A binder to this ankyrin repeat domain-containing protein from Gonium pectorale faces a mixed surface. Exposed aromatic rings lie among charged and small polar side chains, so nonpolar area must be covered without leaving polar groups cut off from water and unpaired.

Target sequence: MRPSNVADAARFSGSVELLGWLRERGCPWDATACEGAAEGGCEEALEWLAERGCPMPGDGSPYVAACRNGDLAMLRCLQRLGVAWGPPGAVFHEAMRADANLAVLRWLLEAGCSFDYVAAREALVPRAEKCSGVAELLEQLGQRWGLREGQR

Starting minibinder, 71 residues: NEEEEIKAMKKLMKELKEFIGRLLEWLKKQGIEISKEDYKMIKKVLYKMFKKRFKKISRKMRRRKKRKEDQ

The predicted pose of the binder on its target:
């Protein structure tokens, strides 16, 4: 199934005017529109879609798109709107694969995003040698992983 | 380098052309006529998007150049 024209309009332009124009003419939409708005960095488009009942993704893809962009404002917007995080650990893993900056990774941790500690440590240790902020993040991750050892 | 910027620009142009093509095809299938005002709006929106994406690519290139100069 191809992405809808609404999803592409949200991704490329983020224009509520264009989105509204398409919807007035019956252009179909689906969960890819929210992903598109996040990828394009347009919070107004995302809010517009949510207000009008556009289906939302359940796989965490909008958060991943925002992480790739380093877009903290979009991350906060997605969380405020209640967009699903998807599979445990997936967003954090994809953020590390995308070389997301420290602010993004720190935000994800503060937001309660789940993670795989072993994978996170392996990815971050080289960066920690260059940046004390990353070393602090590693310490914080270790703390949370240690607390989870007492769970089950 | 500048080859990576050119690749990124070509990819952006391809994605834009594909979007325009899909949009025009859908409009034809629905029998939707585009007024001059509608056409102006669509062009304005797409031009604004292109400028935004181009600016992002340029910032990325400047950051790479600065990192190399800081060595």
């Amino acid at each position: 199934m191809r992405p809808s024209n609404v999803a592409d309009a949200a991704r490329f332009s983020g224009s509520v005017e264009l989105l509204g124009w398409l919807r007035e003419r019956g252009c179909p939409w689906d969960a890819t529109a929210c992903e598109g708005a996040a990828e394009g960095g347009c919070e107004e488009a995302l809010e517009w879609l949510a207000e009008r009942g556009c289906p939302m993704p359940g796989d965490g893809s909008p958060y991943v798109a925002a992480c790739r962009n380093g877009d903290l404002a979009m991350l906060r917007c997605l969380q405020r709107l209640g967009v699903a995080w998807g599979p445990p650990g997936a967003v954090f893993h994809e953020a590390m694969r995308a070389d997301a900056n420290l602010a993004v990774l720190r935000w994800l941790l503060e937001a309660g995003c789940s993670f795989d500690y072993v994978a996170a440590r392996e990815a971050l240790v080289p960066r920690a040698e260059k940046c004390s902020g990353v070393a602090e993040l590693l310490e914080q991750l270790g703390q949370r992983w240690g607390l989870r050892e007492g769970q089950r | 380098n500048e080859e990576e910027e050119i690749k990124a620009m070509k990819k952006l142009m391809k994605e834009l052309k594909e979007f325009i093509g899909r949009l025009l095809e859908w409009l034809k299938k629905q029998g939707i006529e585009i007024s001059k005002e509608d056409y102006k709006m669509i062009k304005k929106v797409l031009y604004k998007m292109f400028k935004k994406r181009f600016k992002k690519i340029s910032r990325k290139m400047r950051r790479r150049k600065k990192r190399k100069e800081d060595q």

All structures and binding effects were computed, not measured. Each round modified the best design so far, and only improvements were carried forward.

## Round 1

Binder arginine 22 was changed to valine and methionine 41 to tyrosine. Arg22, in helix 1, had formed a salt bridge with target Asp8 near target Arg11; Met41, in helix 2, had rested against target Glu17, Leu18 and Trp21. The pair weakened predicted binding. No reliable pose emerged, and neither substitution could be blamed alone.

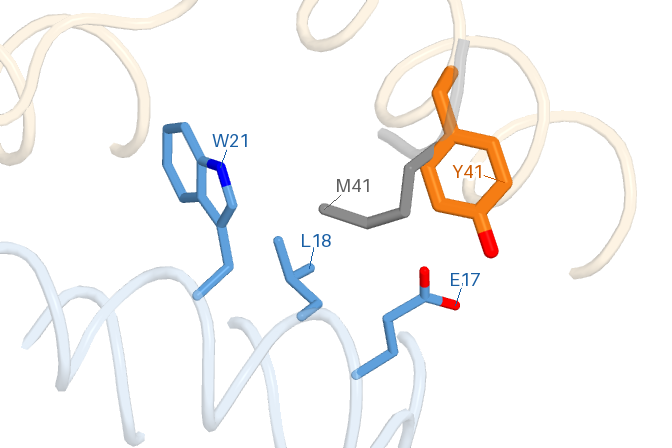
Methionine 41 to tyrosine, overlaid on the earlier pose, with the old side chain gray, the new orange, and target Glu17, Leu18 and Trp21 blue. These views use one predicted model apiece and draw its polar contacts as dashes; the text counts only contacts that most of the models share.

## Round 2

The same binder sites were changed again, arginine 22 to histidine and methionine 41 to lysine. The modelled complex was less stable. His22 hydrogen-bonded to target Arg2, while Lys41 found no steady partner. Losing the salt bridge, the methionine packing or both probably mattered.

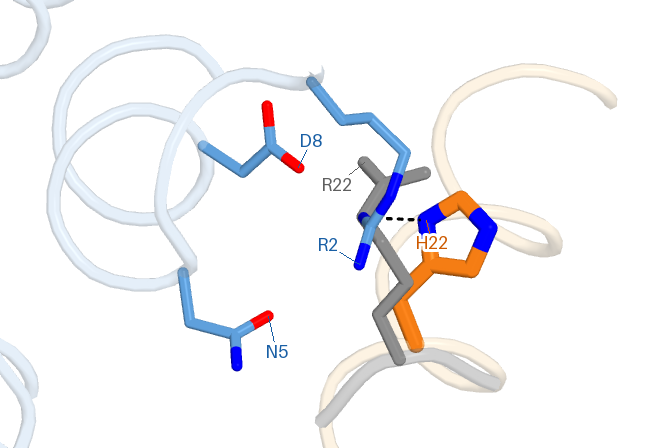
Arginine 22 to histidine, with target Arg2, Asn5 and Asp8.

## Round 3

Binder methionine 41 alone was changed to arginine. Predicted recognition was poorer than in the best design so far. The binder could not be placed reliably; a charge may be ill suited beside target Leu18 and Trp21, even with Glu17 nearby.

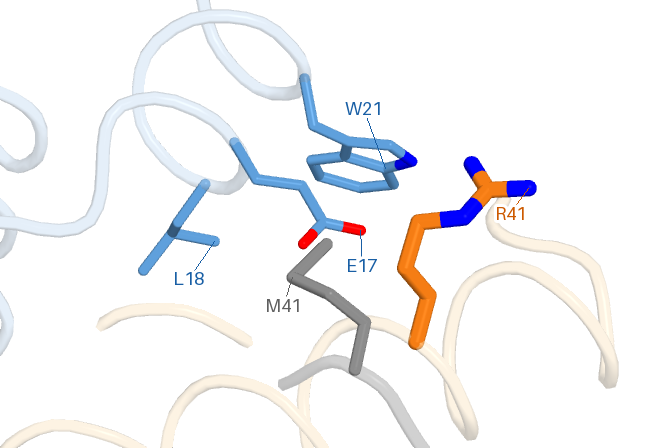
Methionine 41 to arginine, with target Glu17, Leu18 and Trp21.

## Round 4

Binder leucine 23, which grazed target Asn5 and Leu22, was changed to isoleucine, and lysine 52, which grazed target Gly41, to arginine. The computed verdict was neutral. Ile23 packed against both neighbours and Arg52 hydrogen-bonded to the target Ser13 backbone, without evident benefit.

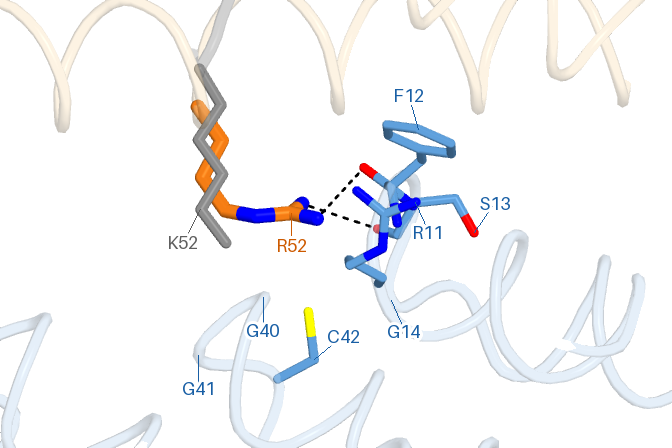
Lysine 52 to arginine, with target residues including Ser13 and Gly41.

## Round 5

Binder glutamine 30, in helix 1 without steady target contact, was changed to asparagine. Predicted affinity was conserved. The shorter amide also went unpartnered, which probably explained the indifference.

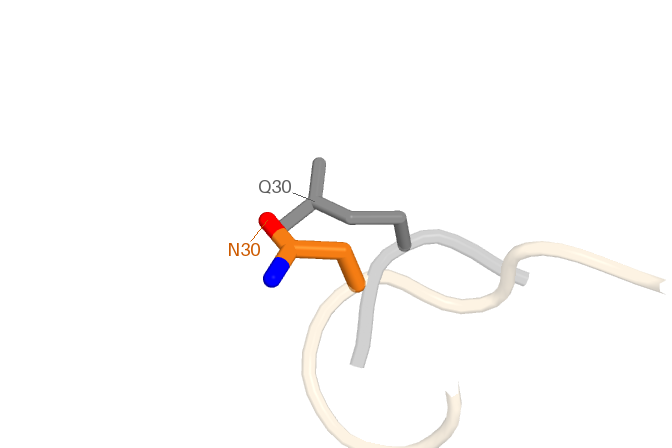
Glutamine 30 to asparagine, with no target residue nearby.

## Round 6

Binder leucine 23, in helix 1 at the margin of target Asn5 and Leu22, was changed to glutamine. This made the binder less sticky in the prediction, although Gln23 hydrogen-bonded to target Asn5 and Asp8. Those bonds may not have repaid the cost of dehydrating the amide.

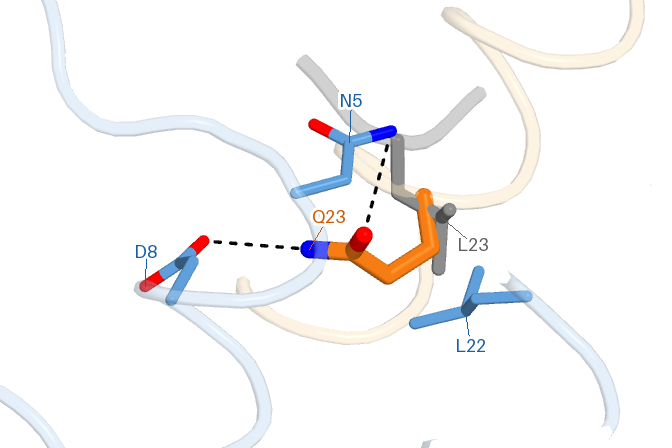
Leucine 23 to glutamine, with target Asn5, Asp8 and Leu22.

## Round 7

Binder arginine 59 was changed to alanine and aspartate 70 to leucine, both in helix 2 and off the interface. The modelled complex was about equally stable. Neither new residue engaged the target.

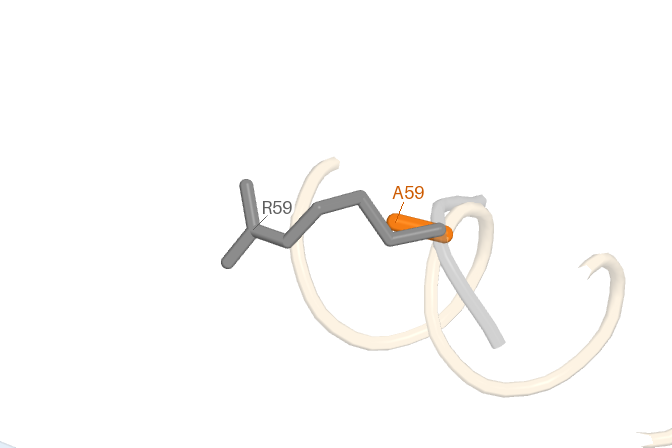
Arginine 59 to alanine, with the old binder overlaid on the new pose and no target residue nearby.

## Round 8

Binder methionine 41, lying against target Glu17, Leu18 and Trp21, was changed to phenylalanine. Predicted recognition was essentially unchanged. The ring covered the same residues, suggesting that another nonpolar group could serve here.

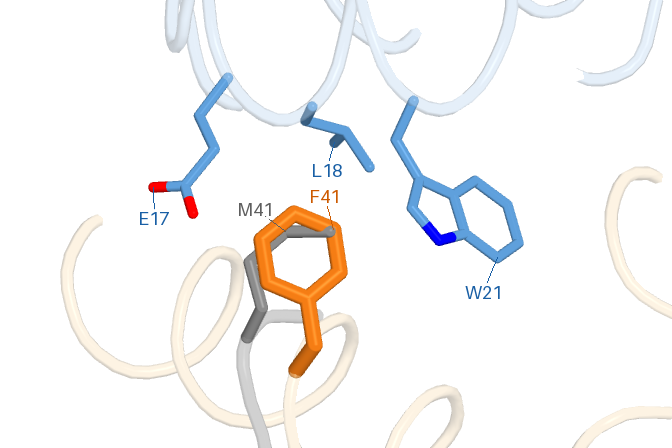
Methionine 41 to phenylalanine, with target Glu17, Leu18 and Trp21.

## Round 9

Binder leucine 16, in helix 1 and just reaching target Phe12, was changed to phenylalanine. The computed verdict was neutral. The rings packed together, perhaps adding little because other binder residues already covered Phe12.

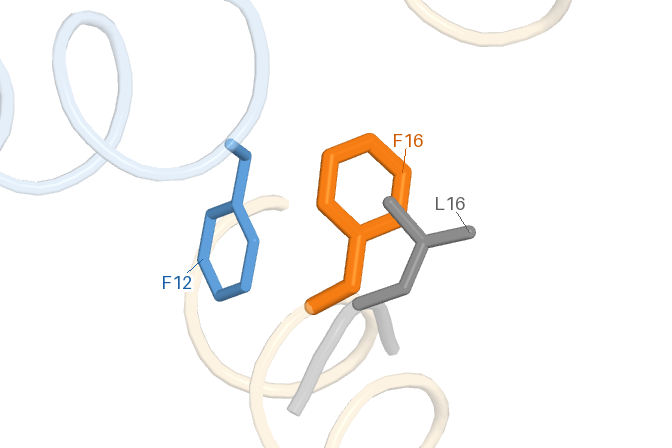
Leucine 16 to phenylalanine, with target Phe12.

## Round 10

Binder glutamate 15 was changed to tyrosine and the loosely engaged leucine 23 to methionine. Glu15, in helix 1, had paired with target Arg11 and leaned on Phe12. Expected affinity was conserved. Tyr15 kept only the Phe12 contact, and Met23 met target Leu22. The salt bridge was apparently dispensable or compensated.

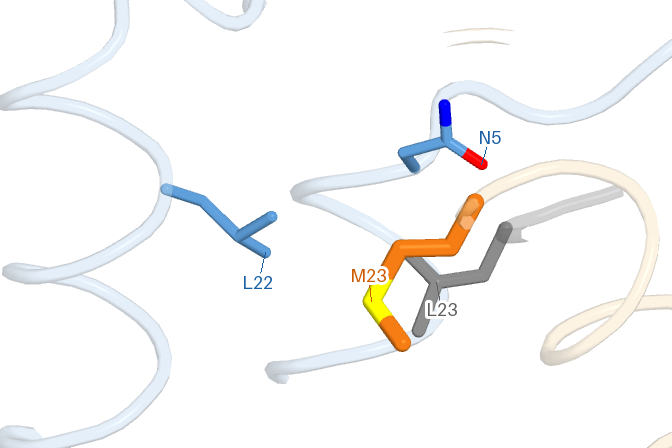
Leucine 23 to methionine, with target Asn5 and Leu22.

## Round 11

Binder leucine 27, in helix 1 against target Trp21, was changed to isoleucine. This strengthened predicted binding and was carried forward. Ile27 stayed on Trp21, joined by binder loop residue Ile32, while binder Trp26 exchanged target Gly26 for Leu22. Moving the side-chain branch may have let these neighbours settle more snugly.

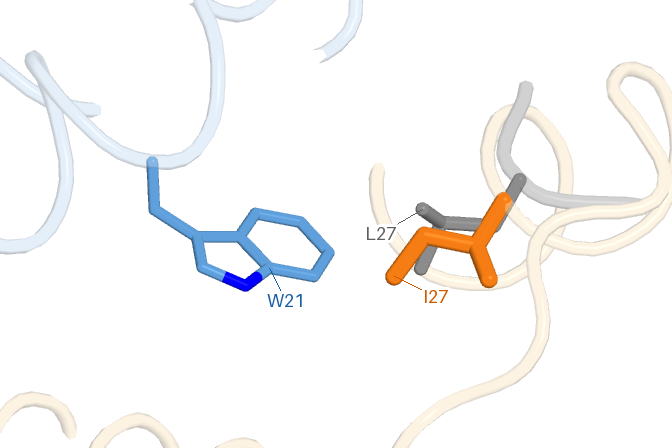
Leucine 27 to isoleucine, with target Trp21.

## Round 12

Binder aspartate 38, in helix 2, was changed to lysine. It had packed against and hydrogen-bonded to target Trp21, and formed a salt bridge with target Arg25. The modelled complex was less stable. Lys38 held none of these contacts and the pose shifted, plausibly because a cation could neither accept the hydrogen bond nor pair with arginine.

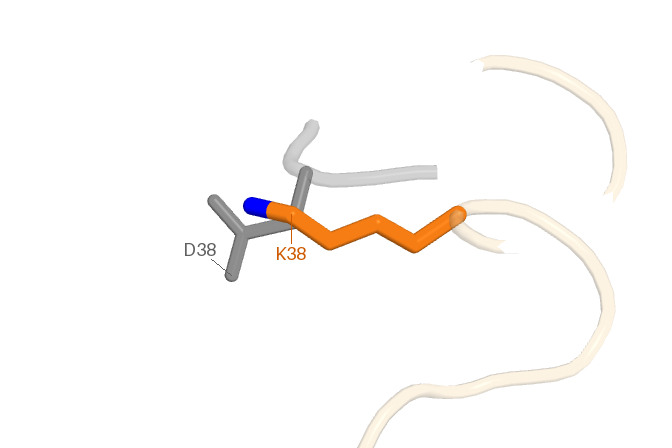
Aspartate 38 to lysine, with the old binder overlaid on the new pose and no target residue nearby.

## Round 13

Binder tryptophan 26 was changed to methionine and methionine 49 to histidine. Trp26, in helix 1, had covered target Leu22, Arg25 and Cys27; Met49, in helix 2, had covered target Phe12 and Ser13. Predicted recognition was far poorer. In a shifted pose, Met26 met target Asn5, while His49 left Phe12 and hydrogen-bonded to the Ser13 backbone. Lost nonpolar packing at either site could have been responsible.

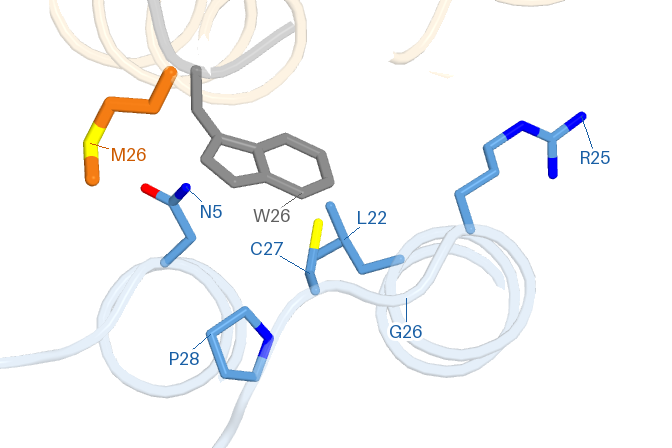
Tryptophan 26 to methionine, with target residues including Asn5, Leu22, Arg25 and Cys27.

## Round 14

Binder aspartate 38, the partner of target Trp21 and Arg25, was changed to isoleucine. The computed verdict was unfavorable. Ile38 still touched Trp21 but made neither polar bond, suggesting that packing could not replace the carboxylate.

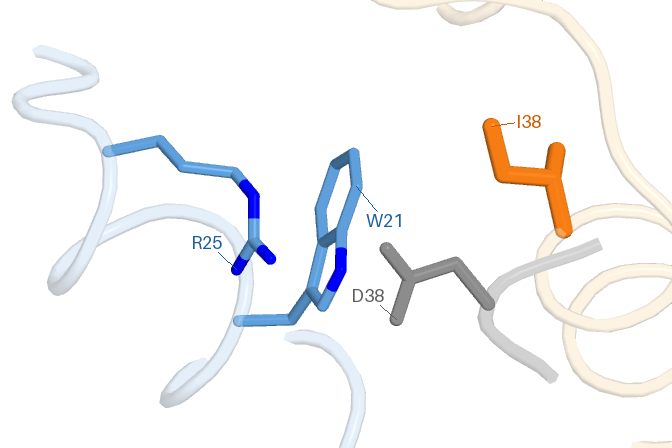
Aspartate 38 to isoleucine, with target Trp21 and Arg25.

## Round 15

Binder methionine 41, on target Glu17, Leu18 and Trp21, was changed to histidine. Predicted affinity was severely compromised. No dependable pose was obtained, but the contrast with phenylalanine implicated polarity more than ring shape.

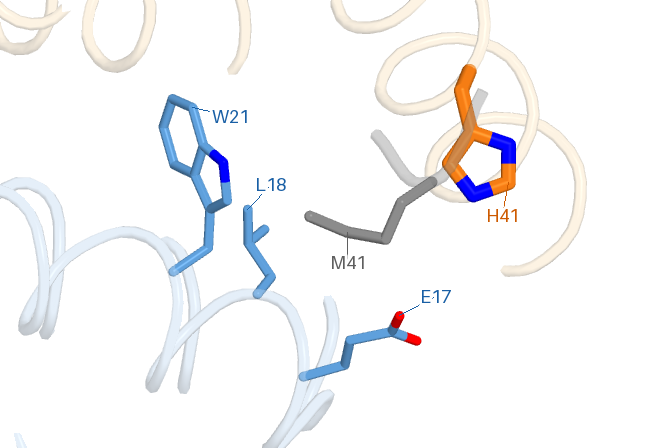
Methionine 41 to histidine, overlaid on the earlier pose, with target Glu17, Leu18 and Trp21.

## Round 16

Binder leucine 23, lightly touching target Asn5 and Leu22, was changed to phenylalanine. This weakened predicted binding. Phe23 packed against target Trp21 and Leu22, so the contacts did not explain the loss; the ring may have been too bulky.

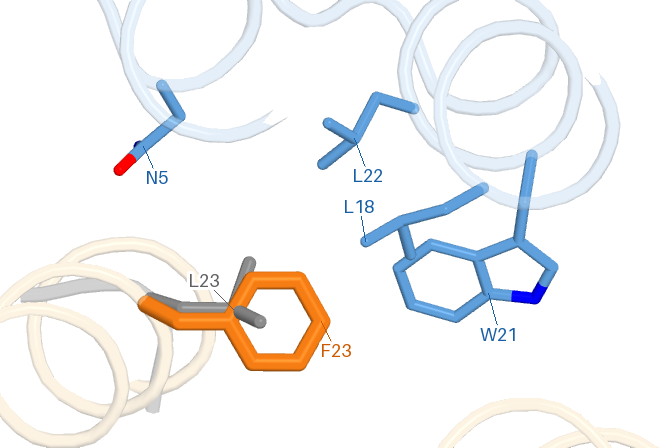
Leucine 23 to phenylalanine, with target Asn5, Leu18, Trp21 and Leu22.

## Round 17

Binder isoleucine 27 was changed to alanine and aspartate 38 to glutamate. Both had touched target Trp21, and Asp38 also target Arg25. The modelled complex was less stable. Glu38 preserved the aspartate's interactions, whereas binder Ala27 and Ile32 lost Trp21. Truncation seemed the likelier cause, although neither substitution was tested alone.

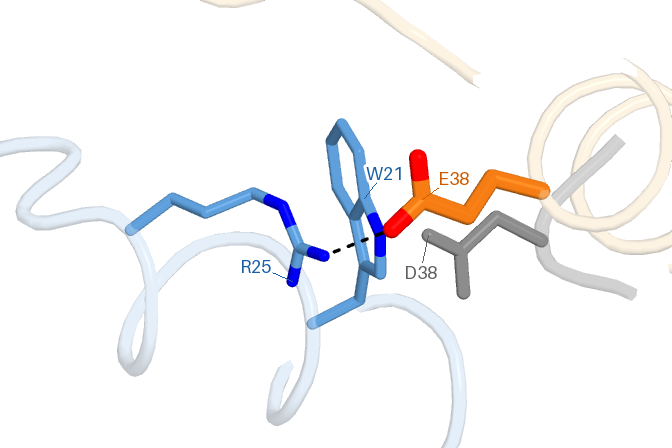
Aspartate 38 to glutamate, with target Trp21 and Arg25.

## Round 18

Binder isoleucine 27, on target Trp21, was changed to tryptophan, and methionine 49, on target Phe12 and Ser13, to tyrosine. Predicted recognition was far poorer. Either large ring might have crowded the interface, but the pose was too uncertain to tell.

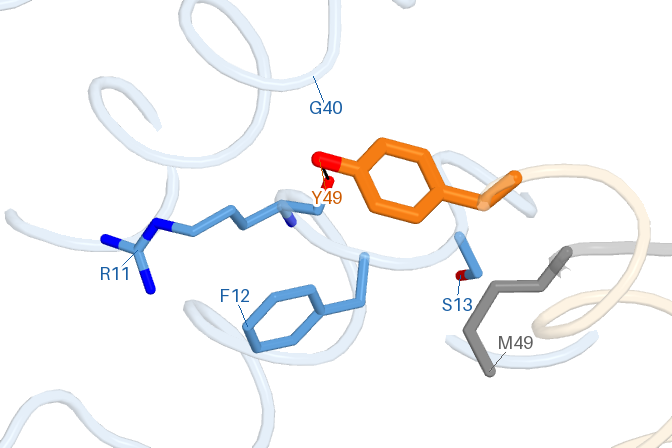
Methionine 49 to tyrosine, with target Arg11, Phe12, Ser13 and Gly40.

## Round 19

In helix 2, binder arginine 53 was changed to glutamine and lysine 65 to glutamate. Arg53 had hydrogen-bonded to the target Arg11 backbone and touched Phe12; Lys65 had no steady partner. The computed verdict was strongly favorable, and both substitutions were kept. Gln53 packed against target Phe12 and bonded to its backbone, while Glu65 remained free. Binder Glu15 regained its salt bridge to target Arg11, and binder Leu23 and Lys52 gained hydrogen bonds to target Asn5 and Ser13, respectively. Less positive charge, near Arg11 or overall, may have helped, but the substitutions' contributions were not separated.

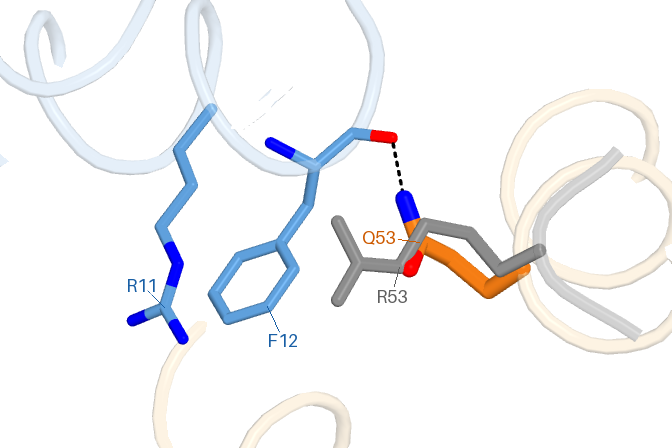
Arginine 53 to glutamine, with target Arg11 and Phe12.

## The resulting design

The best design overall combined leucine 27 to isoleucine, arginine 53 to glutamine and lysine 65 to glutamate. It was predicted to bind far better than the start, through a confidently modelled interface.

Final sequence: NEEEEIKAMKKLMKELKEFIGRLLEWIKKQGIEISKEDYKMIKKVLYKMFKKQFKKISRKMRRREKRKEDQ

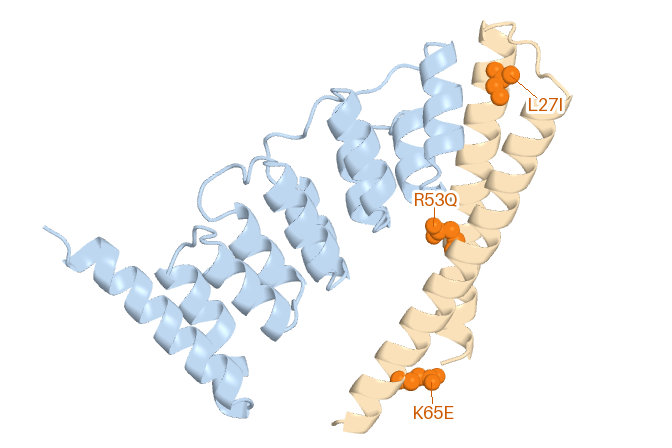
The final complex, with the target pale blue, the binder pale orange and the substituted side chains as orange spheres.

The predictions favored nonpolar coverage of two target rings. Around target Trp21 lay binder Ile27, Ile32, Met41 and Ile42, with Trp26 covering the adjacent surface. Isoleucine was preferred to leucine at 27, methionine or phenylalanine suited 41, and a carboxylate at 38 linked target Trp21 and Arg25. Around target Phe12 lay binder Leu16, Phe19 and Met49, bordered by salt bridges from Glu15 and Arg22 and by hydrogen bonds from Lys52 and Gln53 to the target backbone. Neutral glutamine at 53 was favored in company with glutamate at 65.

The predictions disfavored arginine or histidine at binder position 41, removal of the acid at 38, and glutamine or phenylalanine at 23. Paired substitutions also cautioned, less conclusively, against replacing Arg22, Trp26 or Met49, or greatly resizing residue 27. Added contacts alone were a poor guide: the favored side chains matched their sites in both shape and polarity.